Designing a minibinder against a MarR-type domain protein

The target is an HTH marR-type domain-containing protein from Actinomycetes. Its site is mostly helical, taking in the start of the chain and a long stretch in its second half.

Target sequence: MHGTDAVAIVEIINAEGRGLPLRPAHLAERIGLTTGATSILLNRLEKAGHVVRTHEHRDRRVVTLRSTPGIHAAATAFYEPLSRLLGTVLGDYSAADLERTDSVVSRLRSTMHTHMSELDPPDRSPAS

The starting binder has 68 residues and four helices: SSSAEEIVFFFLFLRSGSPDPGFSRFISILRKLPEDMQRRILYELLREMFGDEISDELFEQFYRALFQ

Structure prediction before any mutation:
Amino acid sequence: MHGTDAVAIVEIINAEGRGLPLRPAHLAERIGLTTGATSILLNRLEKAGHVVRTHEHRDRRVVTLRSTPGIHAAATAFYEPLSRLLGTVLGDYSAADLERTDSVVSRLRSTMHTHMSELDPPDRSPAS
Amino acid sequence: SSSAEEIVFFFLFLRSGSPDPGFSRFISILRKLPEDMQRRILYELLREMFGDEISDELFEQFYRALFQ
Repeated sequence: MHGTDAVAIVEIINAEGRGLPLRPAHLAERIGLTTGATSILLNRLEKAGHVVRTHEHRDRRVVTLRSTPGIHAAATAFYEPLSRLLGTVLGDYSAADLERTDSVVSRLRSTMHTHMSELDPPDRSPAS
Repeated sequence: SSSAEEIVFFFLFLRSGSPDPGFSRFISILRKLPEDMQRRILYELLREMFGDEISDELFEQFYRALFQ
């Protein structure tokens, strides 16, 4: 799978979630590919079982793009162990806890940034 | 699987949510945070997991899916 394939799948899934599934021409426009290159990409994704071309429109000539149940199941299975670990750890913290942590980190970063800015005028002295 | 496939899987993982109650609570907490915090947390997480393979375009897609 190429990096462009990941962008394409993500675009298809996002459009699907908004209730406005993409047509191949709209996908091509969004990812900056020609119609021909988009067709090749879609053939690859369909062969991989990630995407399907469907005829859901009243006009049966209209093709729309959807993700497959298979890619959703694969993603869930792949990250399920991480999901349980994250759920345990992160479920112990409230929004207030996270806000306090971010406030402290933000103040520290701001203080460090101010210090580094005072050093910056002399030249390219590294902040390392 | 390829790193591109793992990125797509992570996108789906974050978007659909786990049935795990703790993870669902985590997502709801993130949604309450200011936008700049939301973006910073997501960016650091994606960079930690996938490095330079996360383009600005992919990052924006993740952000929209989770927070919009």

All structures and outcomes here are computed, with each predicted complex judged at its interface, and none is measured. Every candidate is made from the running best and compared with it, and edited positions always belong to the binder.

The first candidate has leucine in place of Ala4 and arginine in place of Glu57. Computed binding goes up, and this becomes the running best. Alanine reached only target Met1, while leucine also covers His2, Gly3 and Ala6. Glu57 grazed target Val7; arginine lies against Val7 and Ile31 and hydrogen-bonds to the Ile31 backbone. The longer reach of either side chain could explain the gain.

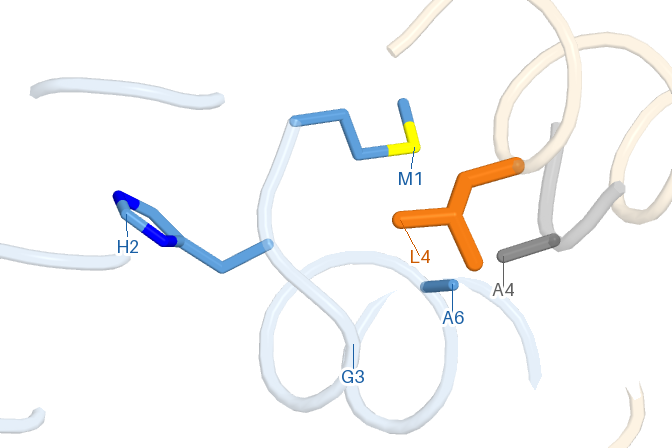
Leucine in place of Ala4 beside target Met1, His2, Gly3 and Ala6, with the old side chain gray, the new one orange and target residues blue. These views use one predicted model apiece and draw its polar contacts as dashes; a bond that most other predictions lack is treated as absent in the text.

Alanine in place of Leu4, with proline in place of Leu12, is strongly disfavored by the calculation. No reliable pose emerges. Leu12 had rested against target Ile13, Ile71, His72 and Ala75. Proline cannot donate a backbone hydrogen bond and may disrupt the first helix, though the position 4 edit could contribute.

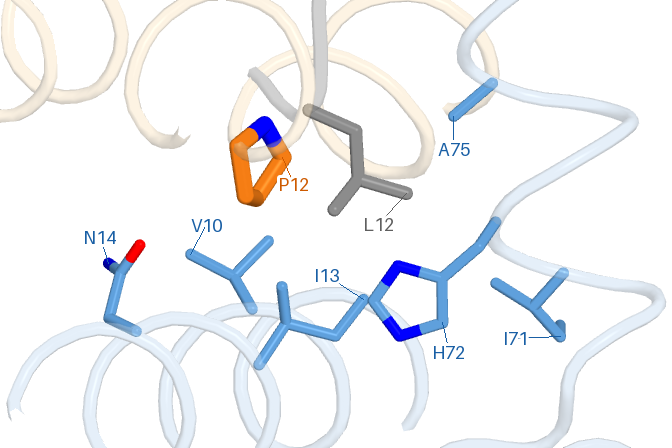
Proline in place of Leu12, with target Ile13, Ile71, His72 and Ala75.

Aspartate in place of Glu6, valine in place of Asp20 and phenylalanine in place of Leu33 are together predicted to be harmful. Positions 6 and 33 keep their partners. Valine settles against target Ser83 and Leu86, while binder Phe23 loses Leu86, so one hydrophobic contact may simply displace another.

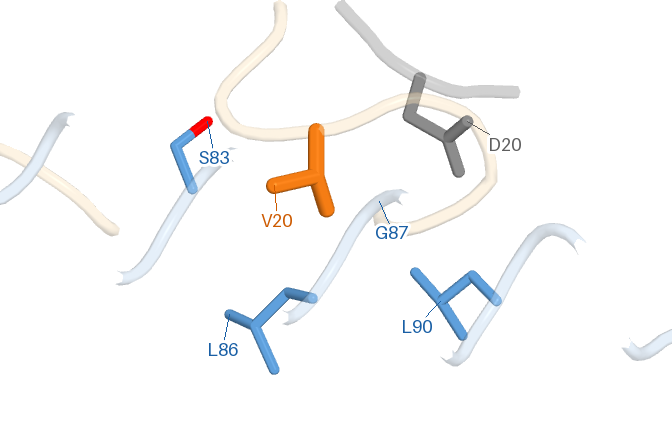
Valine in place of Asp20, with target Ser83, Leu86, Gly87 and Leu90.

With leucine in place of Phe9, alanine in place of Leu12 and glutamate in place of Arg64, computed binding goes up sharply, giving a new running best. Leu9 keeps target Ala74, Ala75 and Tyr79 but releases Ile71 and Phe78, and Ala12 only skims the surface that leucine pressed against. The pose shifts, and binder Phe13 gains target Ala75, Thr76 and Glu80. Smaller side chains may let the helix seat better, while Glu64 removes a positive charge near target Arg18. Their separate effects are unknown.

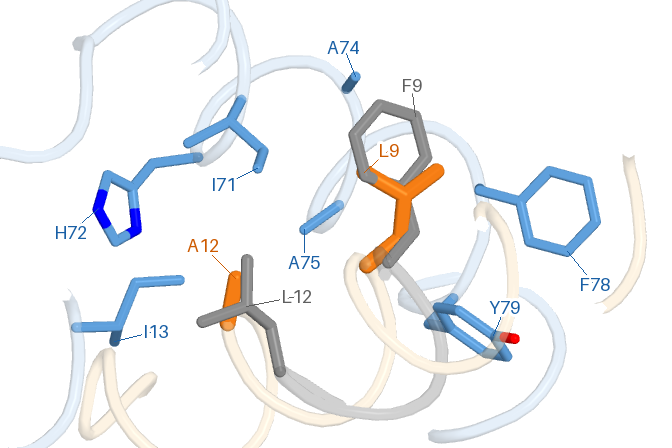
Leucine in place of Phe9 and alanine in place of Leu12, with target Ile13, Ile71, Ala75 and Tyr79.

Isoleucine in place of Phe50 and methionine in place of Arg57 are predicted to destabilize the complex greatly. In the running best, Arg57 forms a salt bridge with target Glu11 and a hydrogen bond to the Arg30 backbone. Methionine can make neither and retains only Val7. Position 50 also loses its faint contact with target Tyr79.

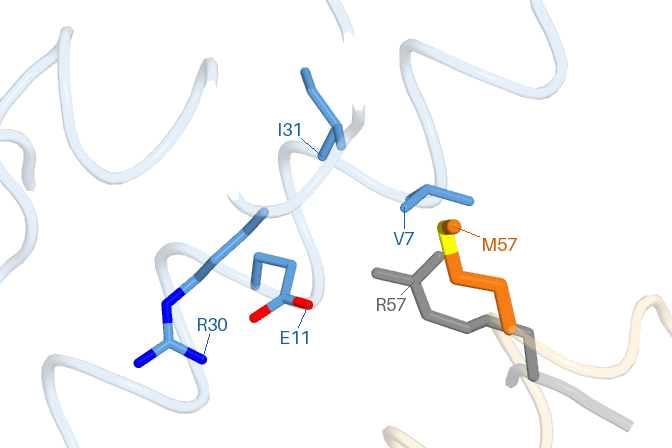
Methionine in place of Arg57, with target Val7, Glu11, Arg30 and Ile31.

The next candidate carries valine in place of Ile41, methionine in place of Phe50 and histidine in place of Arg57. Computed binding goes down steeply. Histidine hydrogen-bonds to target Glu11, but the salt bridge and backbone bond are gone, suggesting that arginine's charge and length matter. Position 41 also leaves target Asp102, and position 50 leaves Tyr79.

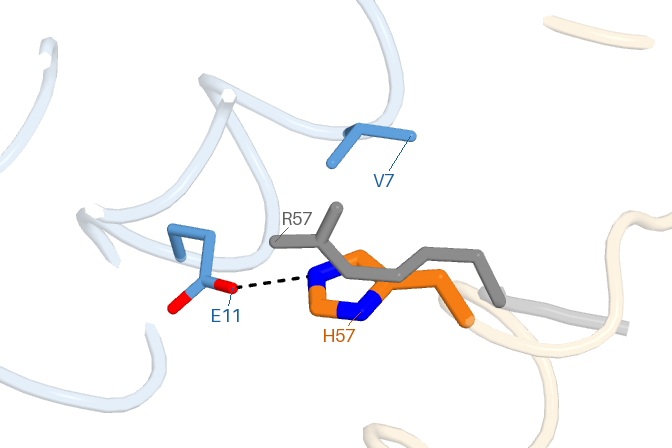
Histidine in place of Arg57 near target Val7 and Glu11, with the old binder laid onto the new pose.

Proline in place of Leu9, alongside valine in place of Ile41, is predicted to be very harmful. Proline keeps target Ala75 but loses Ala74 and Tyr79, and it probably strains the helix. The shorter Val41 again falls away from target Asp102.

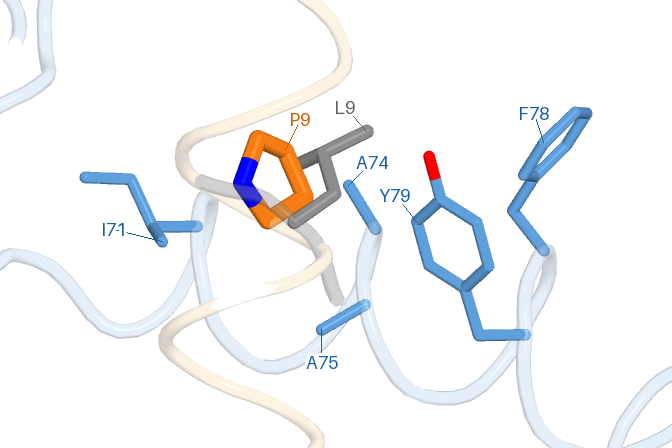
Proline in place of Leu9, with target Ala74, Ala75, Phe78 and Tyr79.

The calculation strongly disfavors glutamate in place of Leu9 with alanine in place of Glu44. The pose moves, and Glu9 holds only target Ala75, plausibly because a charge suits this hydrophobic patch poorly. Alanine also gives up Glu44's salt bridge to target Arg109.

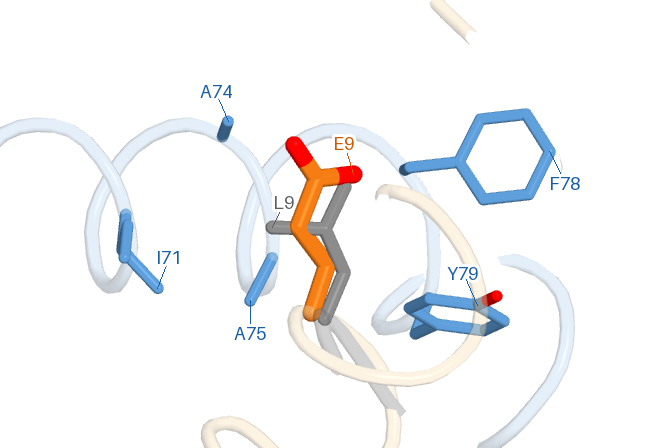
Glutamate in place of Leu9, with target Ala74, Ala75, Phe78 and Tyr79.

Glutamine in place of Asp20, tryptophan in place of Leu58 and methionine in place of Gln61 make computed binding go down. Tryptophan adds target Val10 to Ala6 and Val7. However, position 61 loses hydrogen bonds to target Glu11 and the Val7 backbone, position 20 loses its bond to Ser83, and binder Leu4 slips off the target's first residues. These losses may outweigh the extra packing.

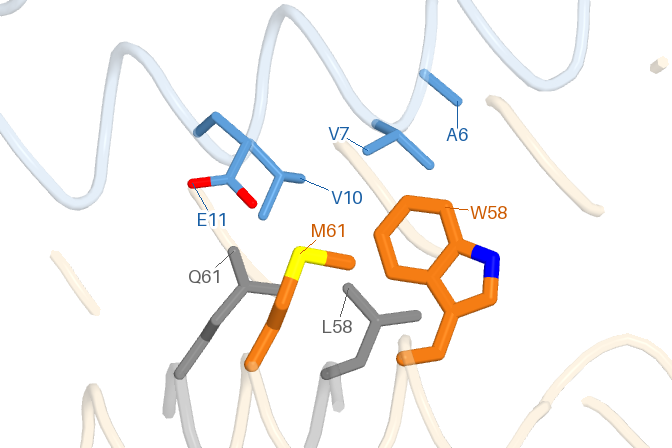
Methionine in place of Gln61 and tryptophan in place of Leu58, with target Ala6, Val7, Val10 and Glu11.

Phenylalanine in place of Leu33 and glutamate in place of Ala65 are predicted to destabilize the complex markedly. Position 33 moves from target Ala95 to Val105, and binder Ile29 and Met37 lose Ala95 and Glu99, respectively. Glu65, like alanine, just brushes target Asn14. These changes do not clearly explain so large a drop.

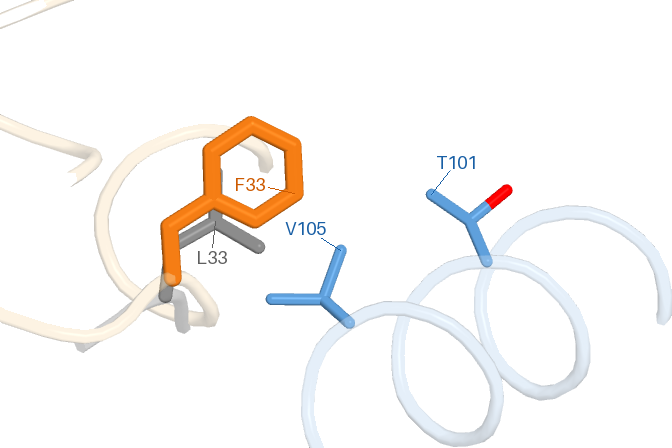
Phenylalanine in place of Leu33 near target Thr101 and Val105, with the old binder laid onto the new pose.

For histidine in place of Phe50 and valine in place of Ala65, computed binding goes far down. Only marginal contacts, with target Tyr79 and Asn14, disappear at these positions. Every candidate replacing Phe50 has fared poorly, so it may support the binder's fold, but it has never been changed alone.

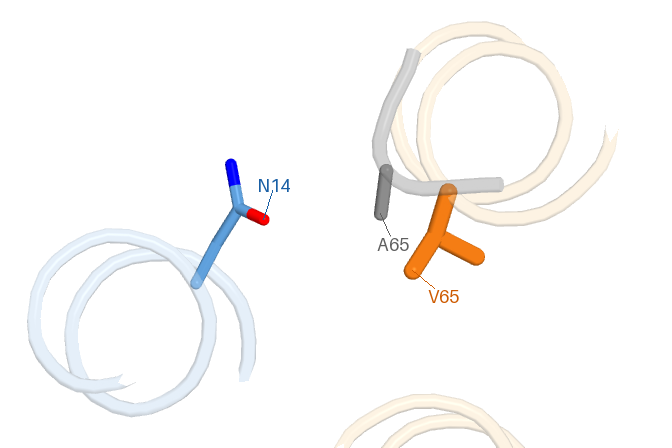
Valine in place of Ala65, with target Asn14.

Glutamate in place of Val8 together with leucine in place of Phe23 is heavily disfavored by the calculation. The complex has no dependable pose. Val8 had nestled among target Met1, Ala6 and Ile9, where a charge would probably be costly, and Phe23 had spanned target Leu82, Ser83 and Leu86. Either edit could be responsible.

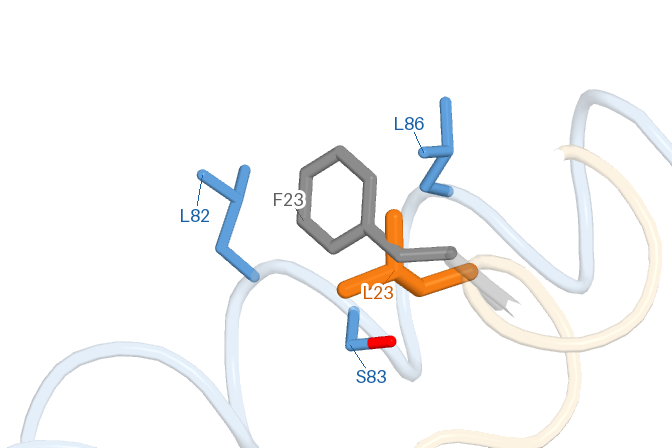
Leucine in place of Phe23 near target Leu82, Ser83 and Leu86, with the variant laid onto the earlier design's pose.

Phenylalanine in place of Ile29 and methionine in place of Gln61 are predicted to be harmless, with no clear gain, so the running best stands. Phe29 keeps target Leu98 and trades Ala95 for Asp102. Met61 gives up glutamine's hydrogen bonds but lies along target Val10, Glu11 and Asn14. The edits may each be neutral, or may cancel.

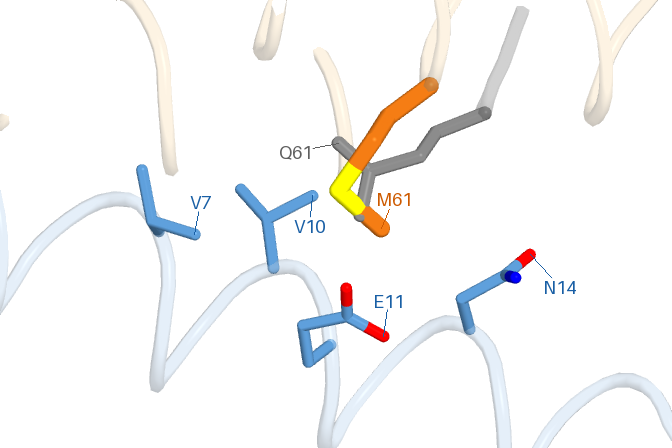
Methionine in place of Gln61, with target Val7, Val10, Glu11 and Asn14.

Proline in place of Glu5 and arginine in place of Glu6 are predicted to destabilize the complex. Position 5 still meets target Met1, and position 6 still meets Phe78 and Tyr79. The cost may be indirect, since binder Leu4 swings from target His2, Gly3 and Ala6 toward His50 and Ile71.

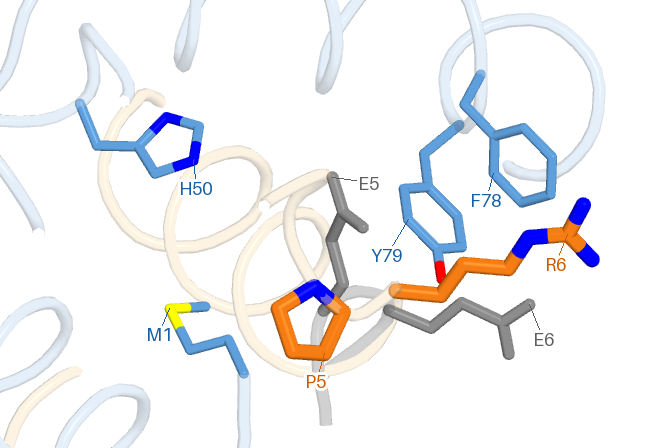
Arginine in place of Glu6 and proline in place of Glu5, with target Met1, His50, Phe78 and Tyr79.

Phenylalanine in place of Ile29, now with arginine in place of Met37, is favored by the calculation and becomes the running best. Phe29 rests on target Leu98 and Glu99. Methionine had leaned on Glu99, whereas arginine forms a salt bridge with target Asp102. A positive charge should suit this acidic stretch, though Arg37 is never tested without Phe29.

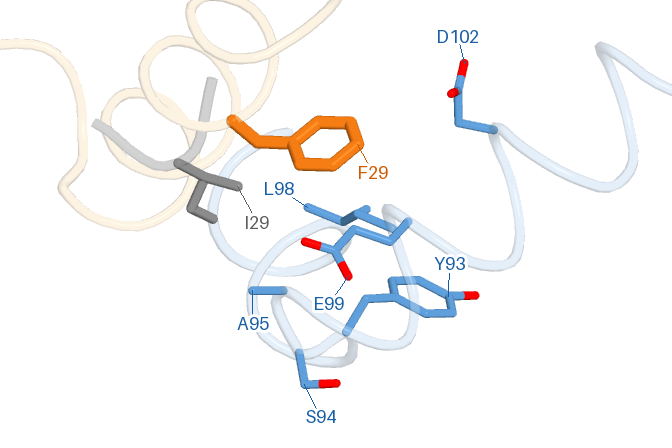
Phenylalanine in place of Ile29, with target Ala95, Leu98, Glu99 and Asp102.

With glutamine in place of Arg25 and aspartate in place of Arg57, computed binding goes down. Arg25 had hydrogen-bonded to the backbone of target Leu90 and Tyr93, and the shorter glutamine makes neither bond. Asp57 loses all lasting contact, as might be expected of a short acid near target Glu11.

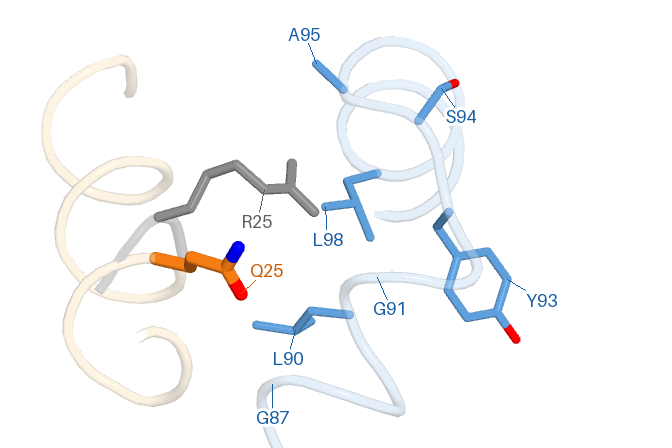
Glutamine in place of Arg25, with target Leu90, Gly91 and Tyr93.

Methionine in place of Ala12 and glutamine in place of Ala65 are predicted to be harmful. Methionine restores the contacts leucine once made with target Ile13, Ile71, His72 and Ala75, while position 65 drifts from Asn14. Binder Arg15 and Gln61 lose hydrogen bonds to target Asn14 and Val7, respectively, although Gln61 gains a bond to Asn14. Bulk at position 12 may disturb the helix's seating, but the other edit could also be costly.

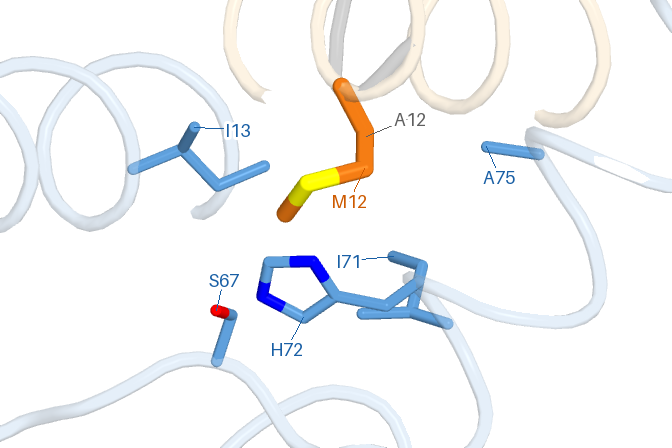
Methionine in place of Ala12, with target Ile13, Ile71, His72 and Ala75.

Phenylalanine in place of Arg15 and valine in place of Phe23 send computed binding sharply down. Phe15 still covers target Ile13 and Gly17 and removes a positive charge near Arg18, but it cannot replace arginine's hydrogen bonds to Asn14. Val23 still reaches target Leu86, though with a smaller hydrophobic surface.

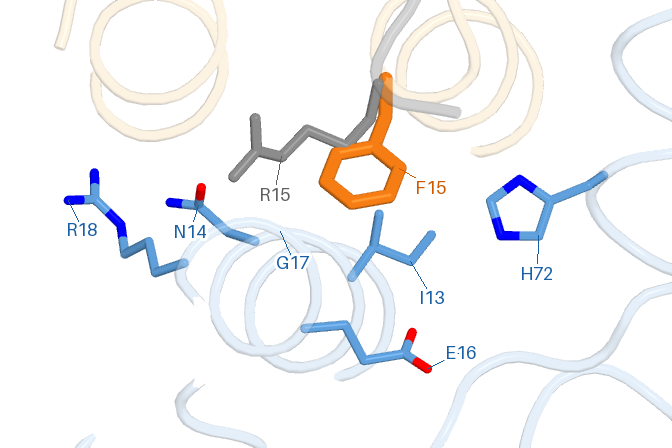
Phenylalanine in place of Arg15, with target Ile13, Asn14, Gly17 and Arg18.

The best design overall carries Leu4, Leu9, Ala12, Phe29, Arg37, Arg57 and Glu64. Its computed binding is far above that of the start, and its interface is predicted with confidence.

Final sequence: SSSLEEIVLFFAFLRSGSPDPGFSRFISFLRKLPEDRQRRILYELLREMFGDEISDRLFEQFYEALFQ

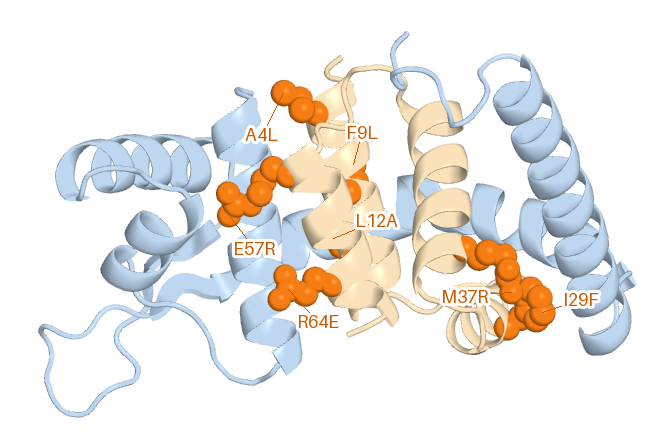
The whole final complex, with the target pale blue, the binder pale orange and side chains that differ from the start as orange spheres.

The predictions favor an unbroken first helix with hydrophobic side chains of moderate size: Leu4 and Val8 around target Ala6, Leu9 against Ala74, Ala75 and Tyr79, and a small Ala12 beside the broadly engaged Phe13. They also favor phenylalanines at binder positions 23, 26 and 29 along target Leu86, Leu90 and Leu98.

Around these hydrophobic contacts, the favored designs use long polar side chains. Binder Arg57 pairs with target Glu11, Arg37 with Asp102 and Glu64 with Arg18, while Arg15 bonds to target Asn14 and Arg25 to the Leu90 and Tyr93 backbone. Edits always came in groups, so single-position preferences remain inferences. On that basis, the predictions argue against proline in the first helix, acids at positions 8, 9 or 57, phenylalanine at 33, larger residues at 12 or 65, and replacing Phe23, Ile41 or Phe50.